# Swapping side chains in an antibody against a Bacillales PRD protein

The target is a PRD domain-containing protein from Bacillales, and the sequence used here may be just one domain of it.

Target sequence: MDTLLERLEILEKSNVITENAKAICSKVIEQFVDEENASRYSMLITHLAMAVTRIERNETVYSPPDIIMNEVYLSSHFPAAVEKVAMIEKWMNGNFPEEERKFLYMHFVNVLSKP

The binder is an antibody Fv with a heavy chain (HC) and a light chain (LC).

Starting sequences: VH: QVQLQQSGADLVRPGASVKLSCTASGFPFTGSMMHWVKQRPEQGLEWIGRISVGDSDTKYAPKFQDKATLTADTSSNTAYLQLSSLTSEDTAVYYCGRGSFISSWGQGTTLTVSS VL: DIVMTQSQKLMSTSVGDRVSITCKASQIINSFLAWYQQKPGQSPKPLIYLASRRHTGVPDRFTGSGSGTDFTLTINNVQSDDLADYFCLQTNEYPRTFGAGTKLELK

Modelled complex:
């Protein structure tokens, strides 16, 4: 947990991510992350920080491969992943582009699939 | 929008068991942290434990380790607190709470243990 | 277990005042502290998380500060609606532990 928050501070201070990206990530941490699962969320939180920053800077990404997304859409965890992304979009007062949404679905499905 | 609706007040005899419920709406239940907190007059707030919804990971305060059992049902979006071997010391208001930092609270359930 | 100490059990104030409520941890908890408001017969209302971040809908006259072991909730321009119990929670580790609370009342 501490390392995750420290990384966000470093990224924000070096202007790699925006203050709003750090704030959005802090809300996700508040809702879903504790000291027991922080390592599972590490890549998701870092990706989310970069995604929010890209949107604010009008930057884009390539979509994940369709074969990966087909497995994500078939996961029993996909409905829960959709709900979590929708909640983040409300906090942002905006929607992720489809390419960004796909990466976030993939990350949330992965985290929820771990025993 | 976020709502935690707890079960109604209960009156039980010493030595019995009780199962209190907390039904969630307006947020992603699966993957959330659900907490239970005891409040007695003059003794303040005591954290009982938390469950990570969607897996079986639980944490308990030491004094509640043999008293309380936390479960959750993702199909009904309901978290449960079971209290066993009830005594007069278990008479309290019990709250459920959501998130790693307990950001939303239910309305509380009054439990009275009396002969 | 981390002990959270709120040394002020009762504070008297007047509408319009600035009030500071303190909370001290028995060991370093970095910024893992939350603040709550509770009125009689009600559930706790969340105010602050991560020492200084306001929850949605919390007026900006409520500010949280501090890190490490010493934390402060400051209420500027106290309103009559702010008269309540205030308590802290450390969220650094399990078991979670609460402060005993500070009651804010009118003079």
């Amino acid at each position: 947990m501490d390392t995750l928050l420290e990384r966000l501070e470093i990224l924000e201070k070096s202007n790699v991510i925006t203050e709003n990206a750090k704030a959005i990530c802090s809300k996700v941490i508040e809702q879903f992350v504790d000291e027991e699962n922080a390592s599972r969320y590490s890549m998701l939180i870092t990706h989310l920080a970069m995604a929010v920053t890209r949107i604010e800077r009008n930057e884009t990404v390539y979509s994940p491969p369709d074969i990966i997304m087909n497995e994500v859409y078939l996961s029993s965890h996909f409905p829960a992943a959709v709900e979590k992304v929708a909640m983040i979009e409300k906090w942002m007062n905006g929607n992720f582009p489809e390419e960004e949404r796909k990466f976030l679905y993939m990350h949330f499905v992965n985290v929820l699939s771990k025993p | 929008q976020v709502q935690l609706q707890q079960s109604g007040a209960d009156l039980v005899r010493p030595g019995a068991s009780v199962k209190l419920s907390c039904t969630a709406s307006g947020f992603p239940f699966t993957g959330s942290m659900m907490h239970w907190v005891k409040q007695r007059p003059e003794q303040g707030l005591e954290w009982i434990g938390r469950i990570s919804v969607g897996d079986s990971d639980t944490k308990y305060a030491p004094k509640f380790q043999d008293k309380a059992t936390l479960t959750a049902d993702t199909s009904s979006n309901t978290a449960y607190l079971q209290l066993s071997s009830l005594t007069s010391e278990d008479t309290a208001v019990y709250y459920c709470g959501r998130g790693s930092f307990i950001s939303s609270w239910g309305q509380g359930t009054t439990l009275t243990v009396s002969s | 277990d981390i002990v959270m100490t709120q040394s002020q059990k009762l504070m008297s104030t007047s509408v319009g005042d600035r009030v500071s409520i303190t909370c001290k941890a028995s060991q370093i908890i970095n910024s893992f502290l939350a603040w709550y408001q509770q009125k009689p017969g009600q559930s706790p209302k969340p105010l602050i998380y991560l020492a200084s971040r306001r929850h949605t809908g919390v007026p900006d006259r409520f500010t949280g500060s501090g890190s490490g072991t010493d934390f402060t909730l400051t209420i500027n321009n106290v309103q009559s609606d702010d008269l309540a119990d205030y308590f802290c929670l450390q969220t650094n580790e399990y078991p979670r532990t609460f402060g005993a609370g500070t009651k804010l009342e009118l003079k």

The site on the target spans a helix carrying Ser26, Ile29, Glu30 and Gln31, and the acidic loop that follows, Asp34 to Glu36. It also takes in the N-terminal Met1, Asp2 and Leu5, and a helical patch around Glu83, Lys84 and Met87.

Binder residues always carry HC or LC and are numbered sequentially along each chain; unprefixed residues are the target's. Each mutant is compared with the baseline, the best design so far. All structures and outcomes here are computed predictions, untested by experiment.

## HC P28Q

HC P28Q is computed to be strongly unfavorable. The proline, in the first heavy-chain loop, rests against Phe32, Glu83, Lys84 and Met87, and with glutamine the antibody cannot be placed reliably. A flexible, polar chain probably substitutes poorly for a ring that holds the loop in shape.

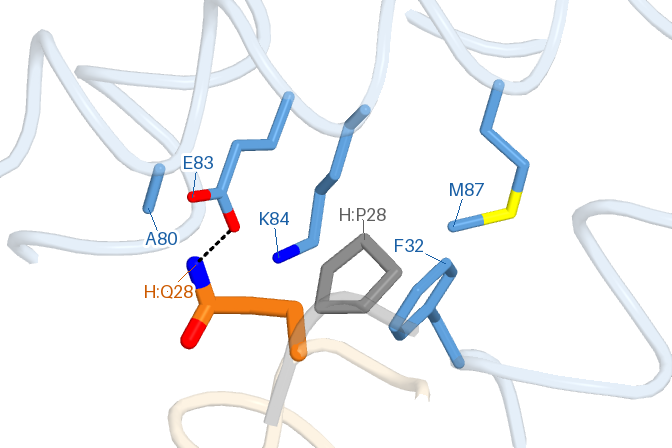
HC P28Q beside target Phe32, Glu83, Lys84 and Met87, with the old side chain gray, the new one orange and the target's residues blue. Dashes in these pictures mark polar contacts in a single prediction; a bond that most other predictions lack is treated as absent in the text.

## HC F101W + LC F32V + LC E93N

HC F101W + LC F32V + LC E93N comes out level in the prediction and is not kept. HC Trp101 adds Ile29 to the existing Glu30 contact. LC Val32 only grazes Leu5, where phenylalanine covers Met1, Asp2 and Leu5, and LC position 93 stays at the fringe of Glu35. A gain and a loss may cancel.

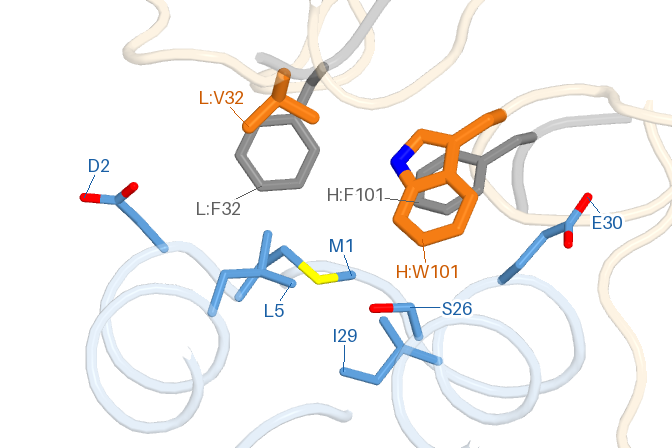
HC F101W and LC F32V with target Met1, Asp2, Leu5, Ile29 and Glu30.

## HC G31L

The HC G31L mutant is predicted to bind much more tightly and becomes the baseline. Glycine hardly reaches the target, whereas leucine lies along Glu83 and Lys84, whose charged tips sit on hydrocarbon stems that can suit a nonpolar partner.

Other contacts shift too. HC Phe27 gains Phe32 and Met87, and HC Ser100 adds a backbone hydrogen bond with Gln31. HC Pro28 leaves Phe32 and Lys84, and HC Thr30 loses its backbone bond to Lys84. The benefit may come from this reseating as well as from the leucine itself.

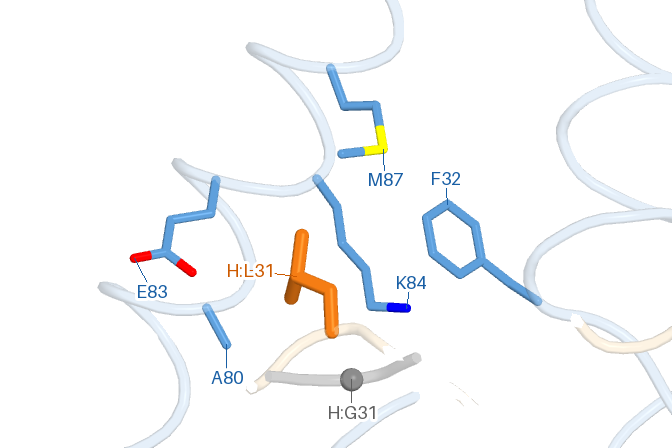
HC G31L near target Ala80, Glu83 and Lys84, with the old binder laid onto the new pose.

## HC T30I + HC S103D + LC R53K

HC T30I + HC S103D + LC R53K underperforms badly in silico, yielding no dependable complex. HC Thr30 is peripheral, but HC Ser103 hydrogen-bonds to Glu30 and Gln31, and LC Arg53 has a salt bridge to Glu19 and a hydrogen bond to Ser26. Repulsion between the new aspartate and Glu30 is plausible, though no swap is tested alone.

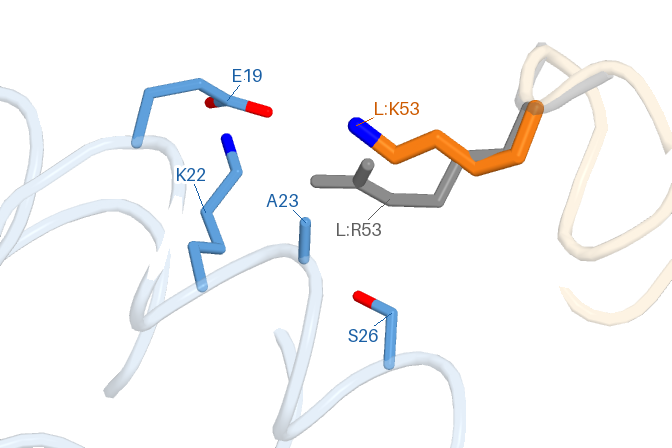
LC R53K overlaid on the baseline pose, near target Glu19, Lys22, Ala23 and Ser26.

## HC D57T + HC S100H + LC L50E

The prediction puts HC D57T + HC S100H + LC L50E far behind, with its placement uncertain. HC Asp57 has no stable partner. HC Ser100, however, bonds to the backbone of Glu30, Gln31 and Val33, where histidine may not fit. Glutamate also brings charge to the spot where LC Leu50 meets Leu5 and Ser26.

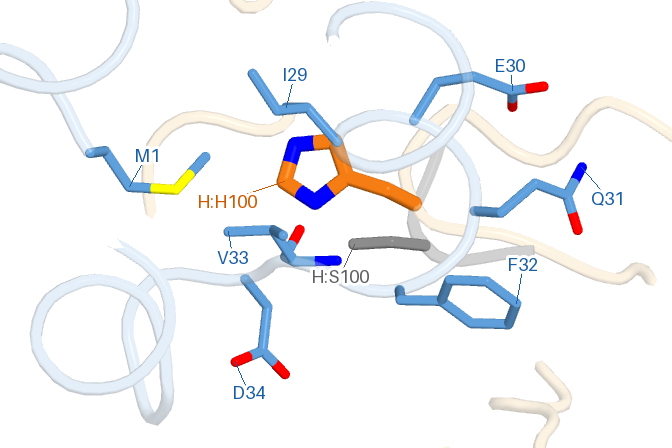
HC S100H superimposed on the baseline pose, beside target Glu30, Gln31 and Val33.

## HC F27W + HC K59H + LC Y49L

Much weaker binding is predicted for HC F27W + HC K59H + LC Y49L, and no clear docking emerges. All three swaps alter existing contacts: HC Phe27 against Phe32 and Met87, the HC Lys59 salt bridge to Glu36, and the framework residue LC Tyr49 against Ser26 and Glu30. Crowding, lost charge or lost aromatic surface could each contribute.

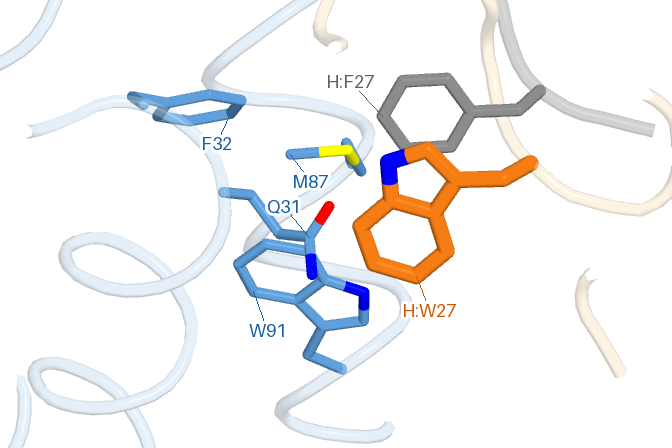
HC F27W among target Gln31, Phe32, Met87 and Trp91.

## HC P28F

HC P28F comes out far behind in the prediction. In this baseline the proline leans on Met87, and the mutant finds no convincing position. Phenylalanine often pairs well with methionine, so the result suggests that proline's compact shape or backbone constraint matters more than being nonpolar.

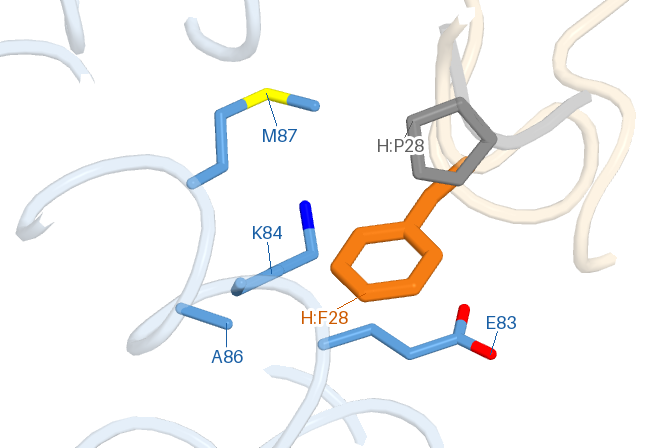
HC P28F laid onto the baseline pose, near target Glu83, Lys84 and Met87.

## HC D55F + LC Y49S + LC L50Y

HC D55F + LC Y49S + LC L50Y is computed to be highly unfavorable, and its geometry is unresolved. It removes the acid that pairs HC Asp55 with Lys114, strips the LC Tyr49 ring from Ser26 and Glu30, and adds bulk where LC Leu50 meets Leu5. The individual effects cannot be separated.

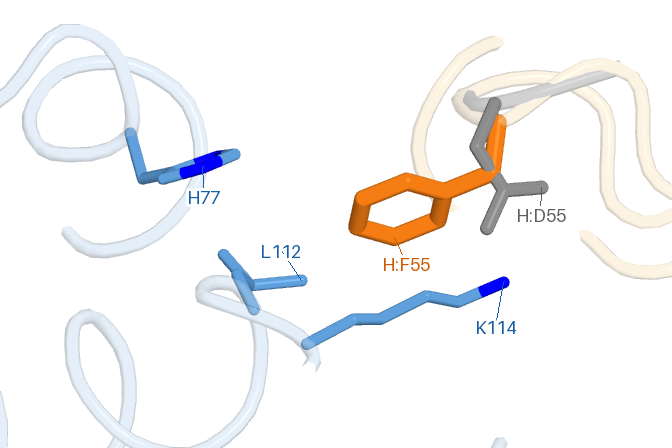
HC D55F overlaid on the baseline pose, with target His77, Leu112 and Lys114.

## HC D57N + HC F101G + LC N30G

HC D57N + HC F101G + LC N30G outperforms the baseline in silico, and all three swaps carry forward. HC Gly101 keeps the backbone hydrogen bond with Glu30 but gives up the ring's contacts with Met1, Ile29 and Glu30. LC Gly30 loses a hydrogen bond to Asp2, while HC Asn57 just reaches Glu36.

These contacts, mostly losses, do not explain the gain. Removing a negative charge near the acidic loop may help, as may letting the third heavy-chain loop relax.

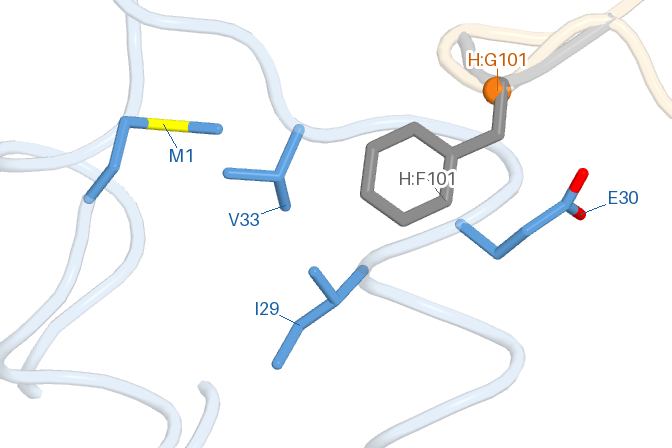
HC F101G beside target Met1, Ile29, Glu30 and Val33.

## LC S31Y + LC R53N + LC Y94K

The LC S31Y + LC R53N + LC Y94K mutant is predicted to bind more weakly. LC Tyr31 gains contact with Leu5 and Glu6, but LC Asn53 loses most of arginine's hold on Ala23 and Ser26. Of tyrosine's contacts with Asp34 and Glu35, LC Lys94 keeps only the backbone bond to Glu35.

Elsewhere, LC Arg96 gains a salt bridge to Glu35 as HC Arg50 loses one to Glu36. The lost close fit seems to outweigh the additions, even with lysine beside an acidic loop.

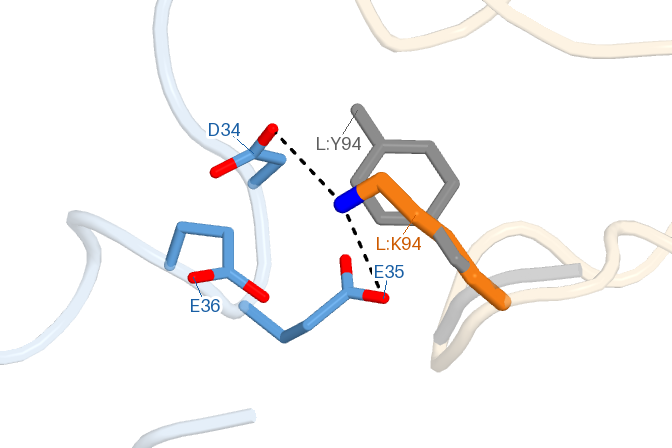
LC Y94K next to target Asp34, Glu35 and Glu36.

## HC G99L + LC I29L + LC F32Y

In silico, HC G99L + LC I29L + LC F32Y underperforms by a wide margin and has no trustworthy bound structure. HC Gly99 skims Glu30 and Gln31, LC Ile29 brushes Asp2, and LC Phe32 covers target Met1, Leu5 and Ile29. Leucine in place of glycine could disturb the neighboring backbone bonds, though the other swaps may share the blame.

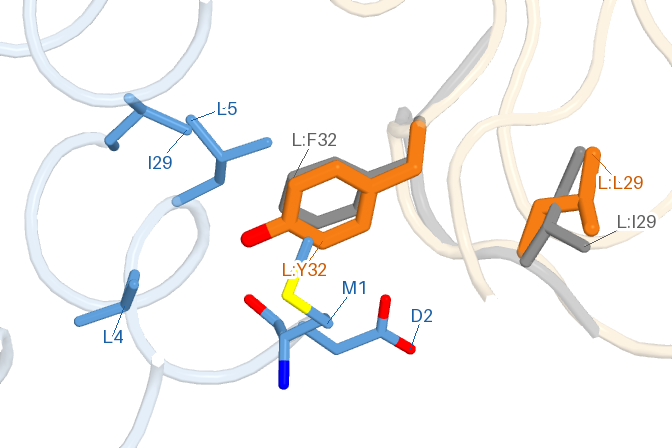
LC F32Y and LC I29L laid onto the baseline pose, near target Met1, Asp2, Leu5 and Ile29.

## LC F32H

LC F32H is computed to be roughly neutral, so the baseline stays. Histidine keeps Leu5, drops Met1 and Ile29, and hydrogen-bonds to Asp2. A polar contact apparently makes up for the lost nonpolar ones.

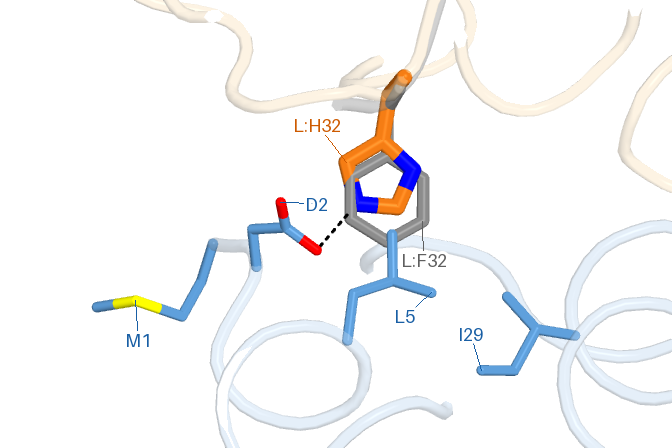
LC F32H with target Met1, Asp2, Leu5 and Ile29.

## LC L50E

On its own, LC L50E is predicted to bind far more weakly. The leucine nestles among Leu5, Ser26 and Ile29, and with glutamate no reliable arrangement appears. Burying a charge on this largely nonpolar patch is probably costly, which could also account for the earlier triple mutant containing this swap.

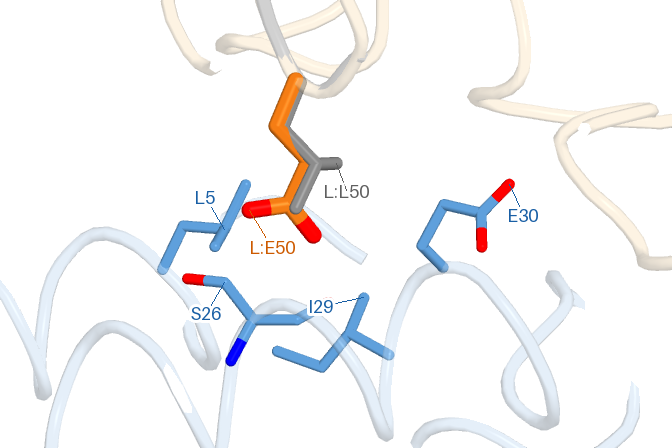
LC L50E superimposed on the baseline pose, among target Leu5, Ser26, Ile29 and Glu30.

## LC E93V

LC E93V about ties with the baseline in silico and is not adopted. Valine sits against Glu35, which glutamate only grazes, and LC Tyr94 picks up Glu36. Extra contact at this edge brings no clear computed benefit.

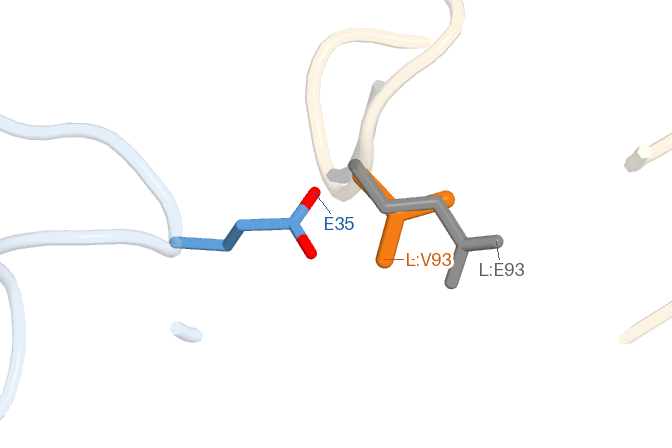
LC E93V beside target Glu35.

## HC P28F on the updated baseline

HC P28F again comes out far behind in the prediction. This time a complex is modelled, with phenylalanine touching Met87 as proline does, while LC Tyr49 loses contact with Ser26. That small change hardly explains so large a drop, leaving loop shape as a possible cause.

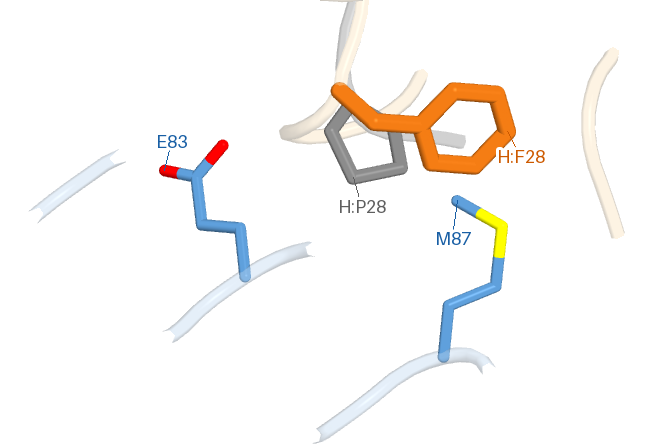
HC P28F with target Glu83 and Met87.

## HC G99P

HC G99P is computed to be very unfavorable, with no well-defined binding mode. The glycine makes only light contact with Glu30 and Gln31, but it directly precedes the residues that bond to their backbone. Proline, like the earlier leucine, may deny the loop the space or backbone angles it needs.

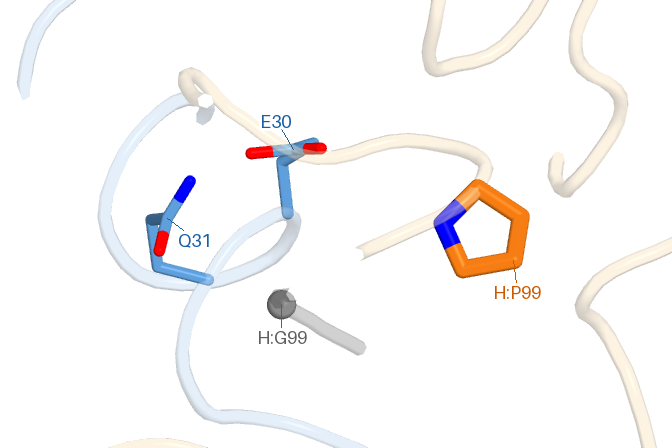
HC G99P overlaid on the baseline pose, near target Glu30 and Gln31.

## The resulting design

The best design is HC G31L + HC D57N + HC F101G + LC N30G, which far outperforms the start in silico and has a confidently predicted interface.

Final sequences: VH: QVQLQQSGADLVRPGASVKLSCTASGFPFTLSMMHWVKQRPEQGLEWIGRISVGDSNTKYAPKFQDKATLTADTSSNTAYLQLSSLTSEDTAVYYCGRGSGISSWGQGTTLTVSS VL: DIVMTQSQKLMSTSVGDRVSITCKASQIIGSFLAWYQQKPGQSPKPLIYLASRRHTGVPDRFTGSGSGTDFTLTINNVQSDDLADYFCLQTNEYPRTFGAGTKLELK

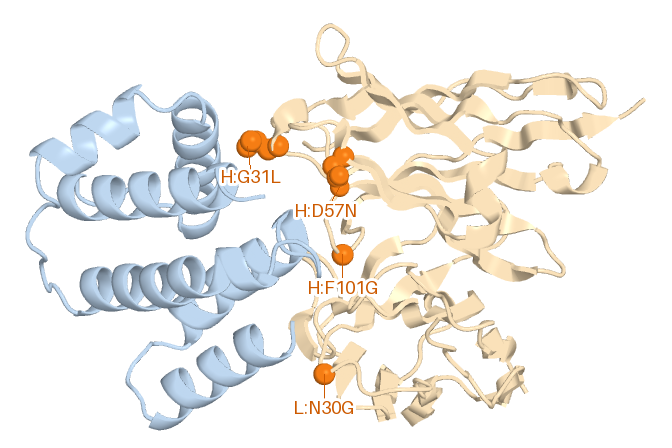
The whole final complex, target pale blue and binder pale orange, with side chains that differ from the start as orange spheres.

## What this target wants from a binder

The predictions favor small residues in the third heavy-chain loop. HC Ser100 and HC Gly101 bond to the target backbone around Glu30, beside a flexible HC Gly99, while HC Arg98 and HC Ser103 add hydrogen bonds. At the acidic loop they favor positive partners, HC Arg50 and HC Lys59, plus the hydrogen-bonding aromatic LC Tyr94.

Nonpolar contacts complete the modelled interface: HC Leu31 on Ala80, Glu83 and Lys84, HC Pro28 on Met87, and LC Leu50 on Leu5 and Ile29. LC Tyr49 and LC Arg53 cover Ser26. LC position 32 accepts phenylalanine or histidine, and LC position 93 glutamate or valine.

The single swaps argue against glutamine or phenylalanine at HC position 28, proline at HC position 99 and an acid at LC position 50. Less directly, the combined swaps suggest avoiding bulk at HC positions 99 and 100, and negative charge facing Glu30.